# Editing a nanobody against a DUF2442 domain-containing protein

The target is a DUF2442 domain-containing protein from Pseudomonadota: MYPSVKHVVPAEDYTLSIDFDNGERGTLDMKPFLDFGVFQRLKDRAAFNRVRVVFDTVEWDTGIDLDPEFVYRKCRLLNTQQSDAPTHISESAKPA

The starting nanobody, numbered sequentially like the target: QVQLVESGGGSVQAGGSLRLSCAASGVTFGIDIMGWFRQAPGKQREFVAAILWTDRHKYYADSVKGRFTITRDNAKNTMYLQMDSLKPEDTAVYYCNALVEESPDNYQIYWGQGTQVTVSS

A model of the two together, with the target as the first chain:
Amino acid sequence: MYPSVKHVVPAEDYTLSIDFDNGERGTLDMKPFLDFGVFQRLKDRAAFNRVRVVFDTVEWDTGIDLDPEFVYRKCRLLNTQQSDAPTHISESAKPA
Amino acid sequence: QVQLVESGGGSVQAGGSLRLSCAASGVTFGIDIMGWFRQAPGKQREFVAAILWTDRHKYYADSVKGRFTITRDNAKNTMYLQMDSLKPEDTAVYYCNALVEESPDNYQIYWGQGTQVTVSS
Repeated sequence: MYPSVKHVVPAEDYTLSIDFDNGERGTLDMKPFLDFGVFQRLKDRAAFNRVRVVFDTVEWDTGIDLDPEFVYRKCRLLNTQQSDAPTHISESAKPA
Repeated sequence: QVQLVESGGGSVQAGGSLRLSCAASGVTFGIDIMGWFRQAPGKQREFVAAILWTDRHKYYADSVKGRFTITRDNAKNTMYLQMDSLKPEDTAVYYCNALVEESPDNYQIYWGQGTQVTVSS
């Protein structure tokens, strides 16, 4: 089971800032996917910006949605990787 | 080198069924999305279907919804297109493609050579 998306904010560089329900946060880069099939509609900036949380993932007004496992695994997490220690912010609000 | 090979094309009467396969080889890191496109003579290549990592997220052109089913076997790096209730307007060369992650944040799109599907009245 993968964490659910709680909040999403689109950016001008075709990335999504995502907050997960487990407290993790990260960035999903959509640029590689925009040339692929149905995702081409999202090259339009206004269309890309019309994204929202639906259930446990994100969906655009065009009807395109993403697999929540895909979102989590492809998201570059912004948790504290500076120490290589596994003990920080991403766990149950236990600060190091 | 990544290669995509389609198979399963052929001729069938209207109302019939065909199943296309697309096998990927040479993939080292992963395939994020696979899809099918088709091109009839004198027309532009058009989108048919695509599938993300799992069978849960599939995308179809309106013209094939309810008749075509895309699936993916990640263990074999193979994608399938089950085509039911075929119509003469489905006649085309069908191409598979894939978005391959060659290394972290390094993506490339590969295309197959195509397989002919002919649907007669």

Every structure and every statement about binding here comes from computation rather than measurement.

1. We begin with F29→G + P104→R, in the binder's CDR1 and CDR3. Neither original residue makes a lasting contact with the target. This mutant is predicted to bind more tightly, and it becomes the best design so far. G29 stays out of contact and R104 only grazes the target's R76, while the target's F70 trades the binder's D32 for L52 as a neighbor. These contacts do not explain the gain, though altered loop flexibility might.

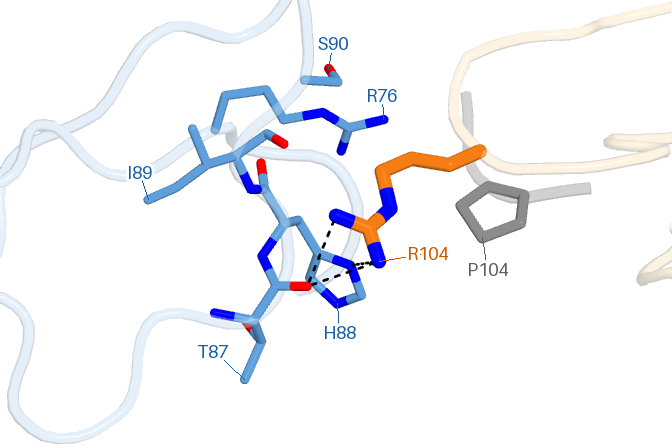
P104→R near the target's R76, with the old side chain gray, the new one orange and target residues blue. Here and below, any dashes link polar atoms that lie close in one sampled model; the text counts only contacts that most of the models share.

2. Next is G35→V + R56→S. The binder's G35, in CDR1, brushes the target's F36, and R56, in CDR2, brushes its D67. The predicted effect is negative, so we keep neither edit. The model finds no reliable placement for the binder. Valine may crowd F36, or serine may give up a useful attraction to D67.

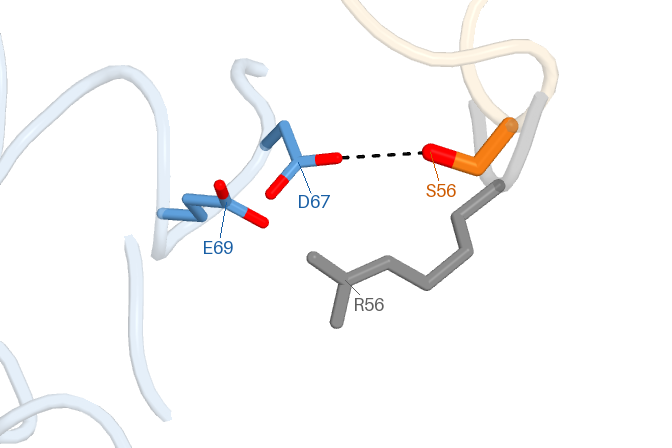
R56→S beside the target's D67 and E69.

3. Now a single edit, L99→K. This CDR3 leucine rests against the target's F33 and F36. The mutant is expected to be a far weaker binder than the best design so far, with no trustworthy pose. Two phenylalanines offer a greasy surface, and lysine probably pays heavily for bringing a charge there without a partner.

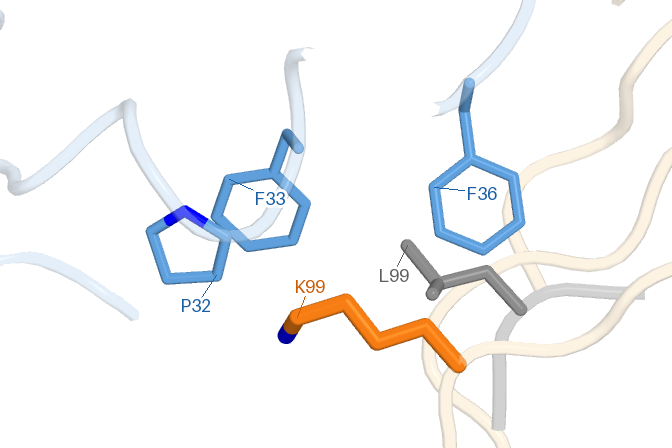
L99→K with the target's P32, F33 and F36.

4. Consider D32→N + Y59→H. The binder's D32, in CDR1, forms a salt bridge with the target's K74. Y59, in CDR2, lies against the target's V38 and F39 and hydrogen-bonds to the backbone of D65. The pair is predicted to impair binding and is set aside. The pose becomes uncertain. Asparagine lacks the charge and histidine has a shorter reach than tyrosine, so either could be responsible.

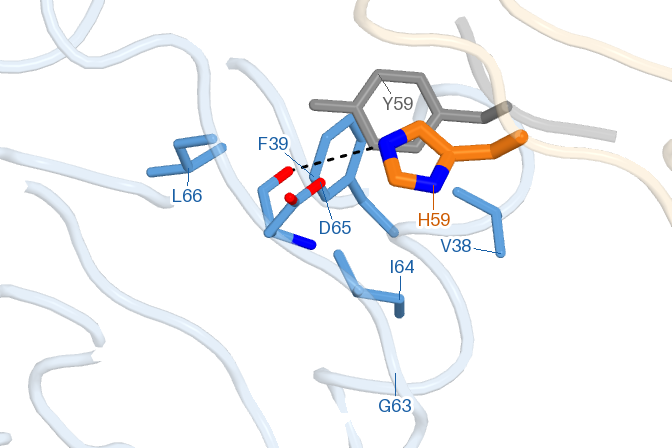
Y59→H near the target's V38, F39 and D65.

5. With L99→R, we return to the binder leucine that sits on the target's F33 and F36. The predicted effect is strongly negative, and no dependable pose emerges. Arginine can stack on aromatic rings, but here its length and charge seem to outweigh any such benefit. Leucine stays.

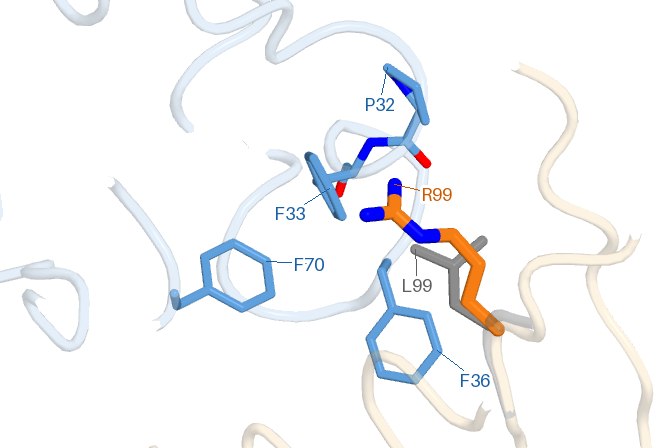
L99→R with the target's F33, F36 and F70.

6. This mutant carries A98→R + L99→Q in CDR3. The binder's A98 lightly touches the target's F36, while L99 covers both F33 and F36. It is predicted to bind far more weakly, and the model cannot place it convincingly. Glutamine is neutral but polar, so it may suit the rings poorly too, although the added arginine could also be to blame.

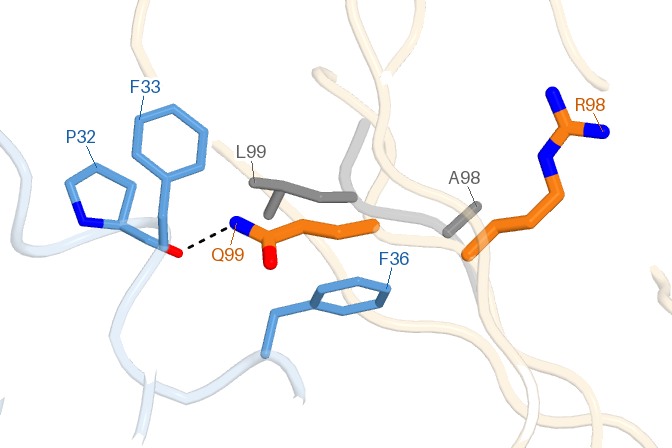
A98→R + L99→Q beside the target's P32, F33 and F36.

7. E101→K reverses a charge in CDR3, where the binder's glutamate pairs with the target's K74. The edit is predicted to diminish binding, and we leave it behind. The new lysine sits close to K74, so the likely cause is an attraction turned into a repulsion.

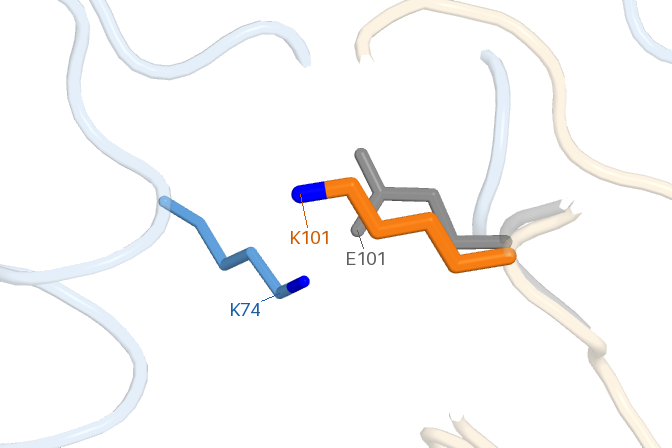
E101→K next to the target's K74.

8. Here we have G35→N + R56→K, at the binder positions that skim the target's F36 and D67, respectively. This is expected to be a weaker binder than the best design so far. N35 presses against F36, K56 has no stable contact, and the pose shifts. The binder's Y95, D105 and Y107 now meet P95, H88 and T87 in the target's tail. Perhaps the larger residue at 35 displaces the binder, and the new contacts fail to compensate.

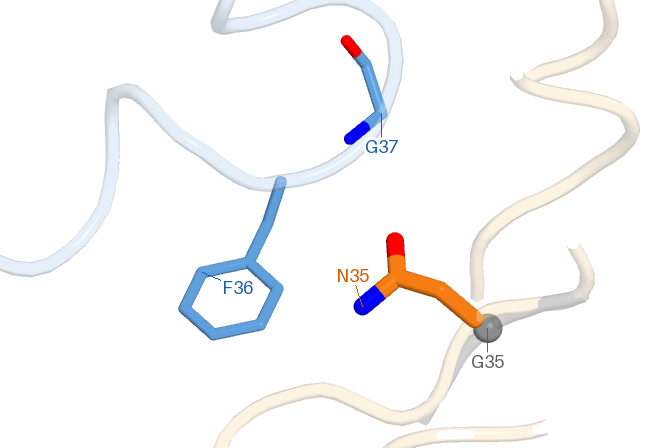
G35→N beside the target's F36 and G37.

9. We turn to T54→I + L99→R. In CDR2, the binder's T54 hydrogen-bonds to the target's D67 and leans on E69, while L99 contacts the target's F33 and F36. The combination is predicted to impair binding severely, and it yields no credible pose. L99→R does that by itself, so we learn little about the isoleucine.

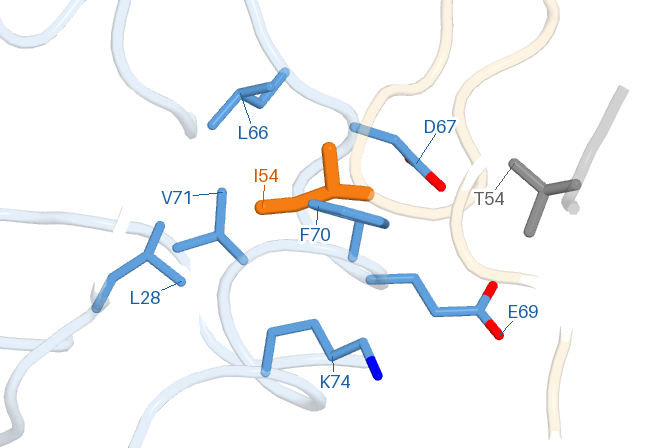
T54→I among the target's D67, E69 and F70.

10. Next comes W53→V + L99→Y. The binder's W53, in CDR2, lies along the target's R73, and L99 lies on its F33 and F36. The mutant is expected to be a much weaker binder, and its placement is unresolved. One edit removes a broad ring from R73 and the other brings bulk and a hydroxyl to the phenylalanines. This mutant alone cannot separate their costs.

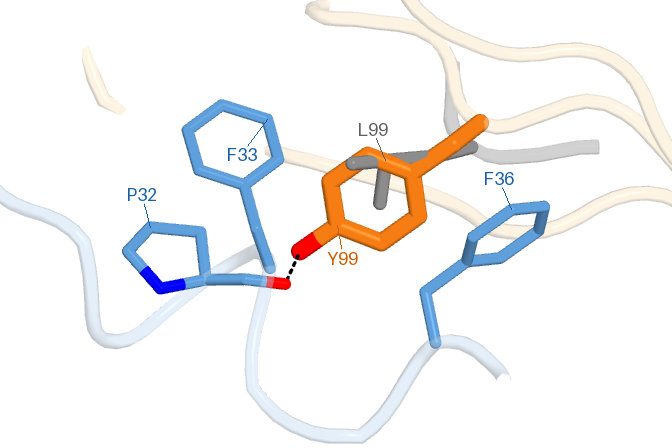
L99→Y with the target's P32, F33 and F36.

11. I33→L changes the branching of a CDR1 side chain that contacts the target's F36. Predicted binding is essentially unchanged, and the best design so far keeps its isoleucine. Leucine reaches the target's F33 and F39 as well as F36. The two similarly sized hydrocarbons appear to serve equally well, so touching more residues need not help.

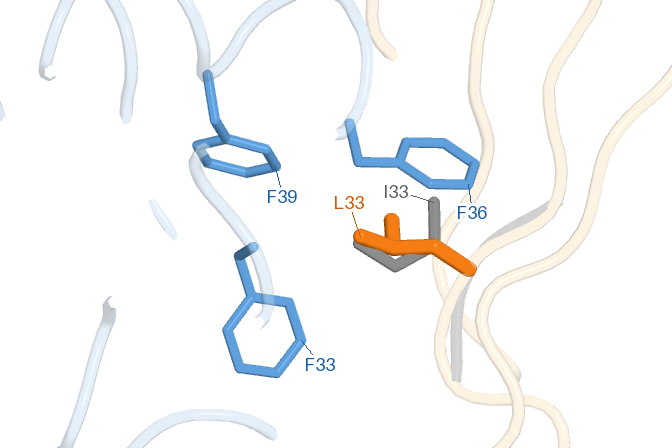
I33→L among the target's F33, F36 and F39.

12. Now take I33→F + L52→F. The binder's I33 touches the target's F36, and L52, in CDR2, touches its F70. The predicted effect is negative, so both edits are dropped. The new ring at binder position 33 meets the target's F33, F36, F39 and F70. The ring at 52 lies against the target's F39, L66 and D67, and the binder's Y59 loses touch with F39. Two large rings may overfill this space.

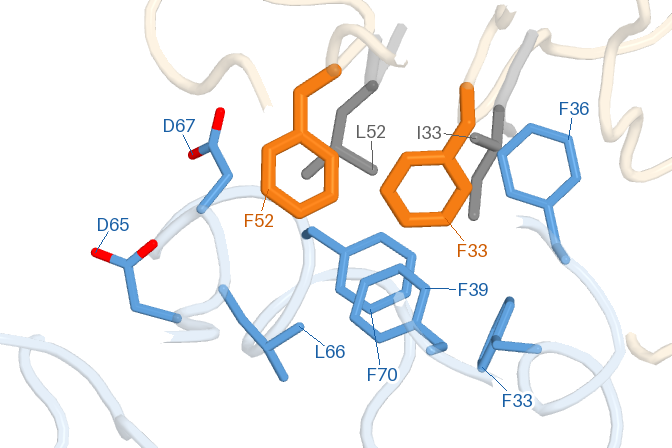
I33→F + L52→F with the target's F33, F36, F39, L66 and F70.

13. In W53→P + E101→Q, we change the binder tryptophan resting on the target's R73 and the glutamate paired with its K74. The mutant is predicted to bind more weakly than the best design so far. P53 makes no lasting contact, and Q101 holds K74 only by a hydrogen bond. The binder's L52 moves from the target's F70 to F39, while D32 picks up F70. Losing the ring, the charge or both plausibly explains the decline.

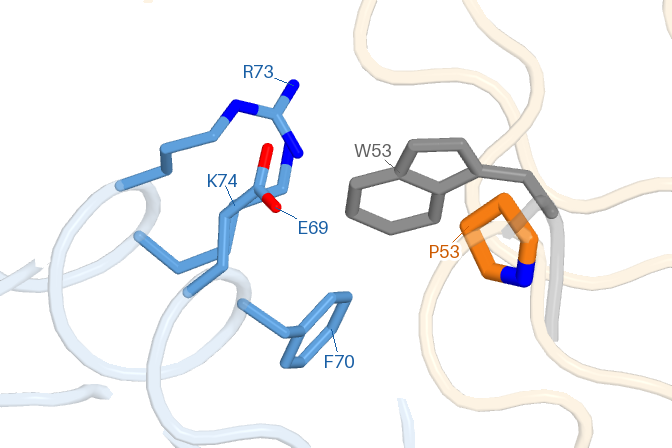
W53→P near the target's E69, F70, R73 and K74.

14. L99→Y now appears alone, replacing the binder's leucine against the target's F33 and F36. It is predicted to diminish binding sharply, again without a reliable pose. So this edit is enough to account for the outcome of mutant 10. The site may have too little room for tyrosine, or no partner for its hydroxyl.

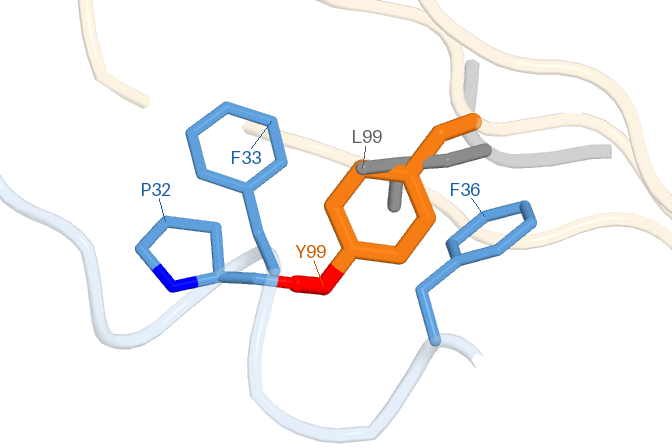
L99→Y against the target's P32, F33 and F36.

15. Our next mutant is D32→E + T54→I. The binder's D32 pairs with the target's K74, and T54 hydrogen-bonds to its D67 and touches E69. These edits are predicted to improve binding, and both enter the best design so far. The pose shifts: E32 forms salt bridges with both R73 and K74 on the target's helix, and I54 rests against R73. The binder's D55 also gains a salt bridge to R73 and a contact with F70, though it nears the like-charged E69. Fuller engagement of R73 probably helps, but we cannot credit either edit alone.

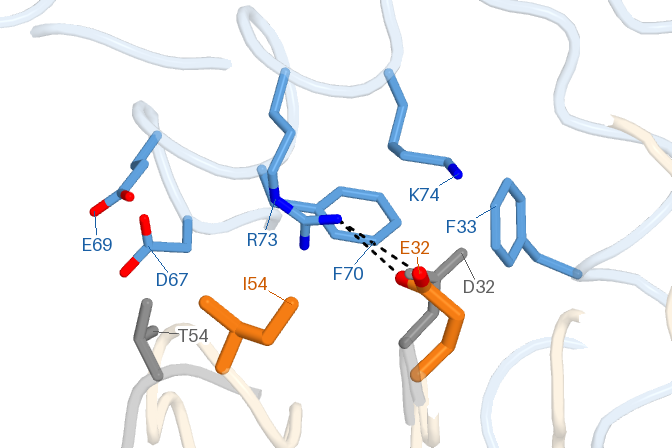
D32→E + T54→I with the target's D67, E69, F70, R73 and K74.

16. On that background, we try G35→A + L52→R. The binder's G35 just reaches the target's F36, and L52 sits against its F70. The predicted effect is strongly negative, and the model settles on no convincing pose. Putting a charge against F70 is a plausible cause. Still, every mutant that replaces G35 has fared worse, always with a second edit, so the alanine may contribute.

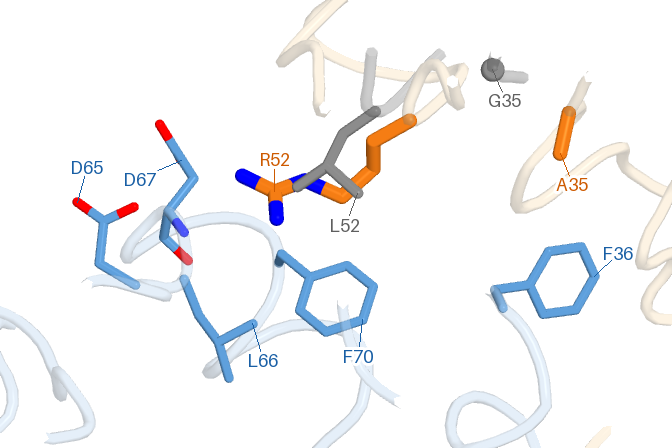
G35→A + L52→R near the target's F36, L66 and F70.

17. D55→E lengthens an acidic CDR2 side chain by one carbon. The binder's aspartate pairs with the target's R73 and touches D67 and F70, but its charge lies close to those of D67 and E69. The edit is predicted to boost binding greatly, making this the best design so far. E55 keeps the salt bridge and lies against D67, E69 and F70 without the close approach of like charges. The extra reach probably lets its carboxylate meet R73 while clearing the neighboring acids.

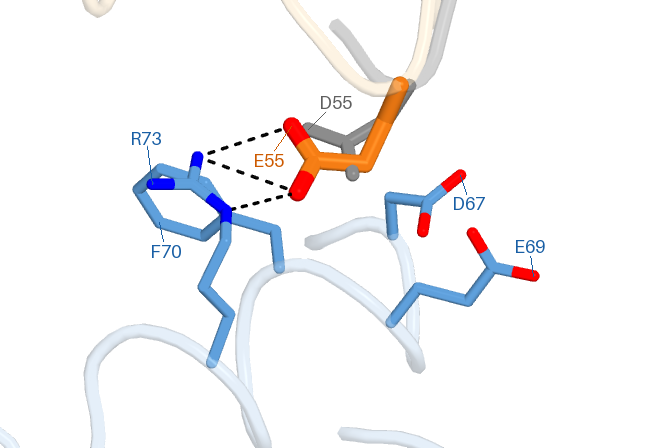
D55→E among the target's D67, E69, F70 and R73.

18. Here the edits are Y59→W + L99→F. The binder's Y59 contacts the target's V38, F39 and D65 backbone, and L99 contacts its F33 and F36. The mutant is expected to be a weaker binder, so neither edit is kept. W59 preserves the tyrosine's contacts, and F99 adds the target's P32. Elsewhere, the binder's E32 gains F70, but I33 loses F39, I54 loses R73, and E55 comes near the charge of D67. The larger rings seem to be accommodated at their neighbors' expense.

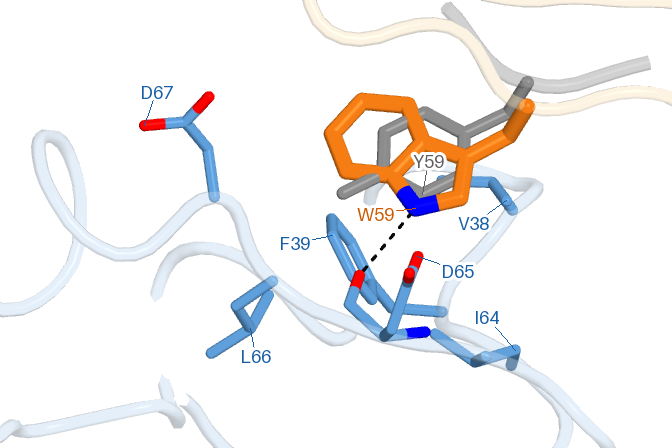
Y59→W with the target's V38, F39 and D65.

The best design overall is mutant 17, which carries F29→G + D32→E + T54→I + D55→E + P104→R. Its interface is modelled with confidence, and it is predicted to bind far more tightly than the starting nanobody.

Its sequence is: QVQLVESGGGSVQAGGSLRLSCAASGVTGGIEIMGWFRQAPGKQREFVAAILWIERHKYYADSVKGRFTITRDNAKNTMYLQMDSLKPEDTAVYYCNALVEESRDNYQIYWGQGTQVTVSS

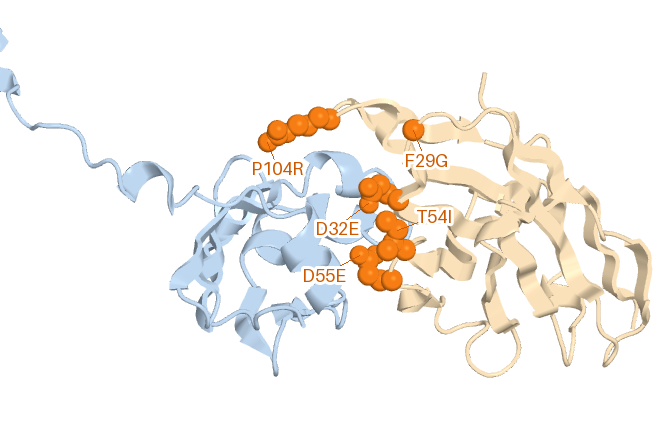
The whole final complex, with the target pale blue, the binder pale orange and the side chains that differ from the start as orange spheres.

So what does this target want? On its aromatic patch of F33, F36, F39 and F70, the predictions favor medium-sized hydrocarbon side chains from the binder: leucine at 99, leucine at 52, and isoleucine or leucine at 33. They also favor keeping the binder's Y59, which covers the target's V38 and F39 and hydrogen-bonds to the D65 backbone.

At the target's R73 and K74, the predictions favor acids with enough reach, namely glutamates at binder positions 32, 55 and 101. Length appears to matter especially at 55, where the target's own acids are close. The binder's I54 rests on R73, and D105 supplies another salt bridge, to the target's R76.

The predictions argue against charged or polar side chains on the aromatic patch, above all at binder position 99, and against a positive charge facing the target's K74. More tentatively, because those edits came in pairs, they favor keeping the binder's G35 and W53 and avoiding larger rings at 33, 52, 59 and 99, even when those rings add contacts.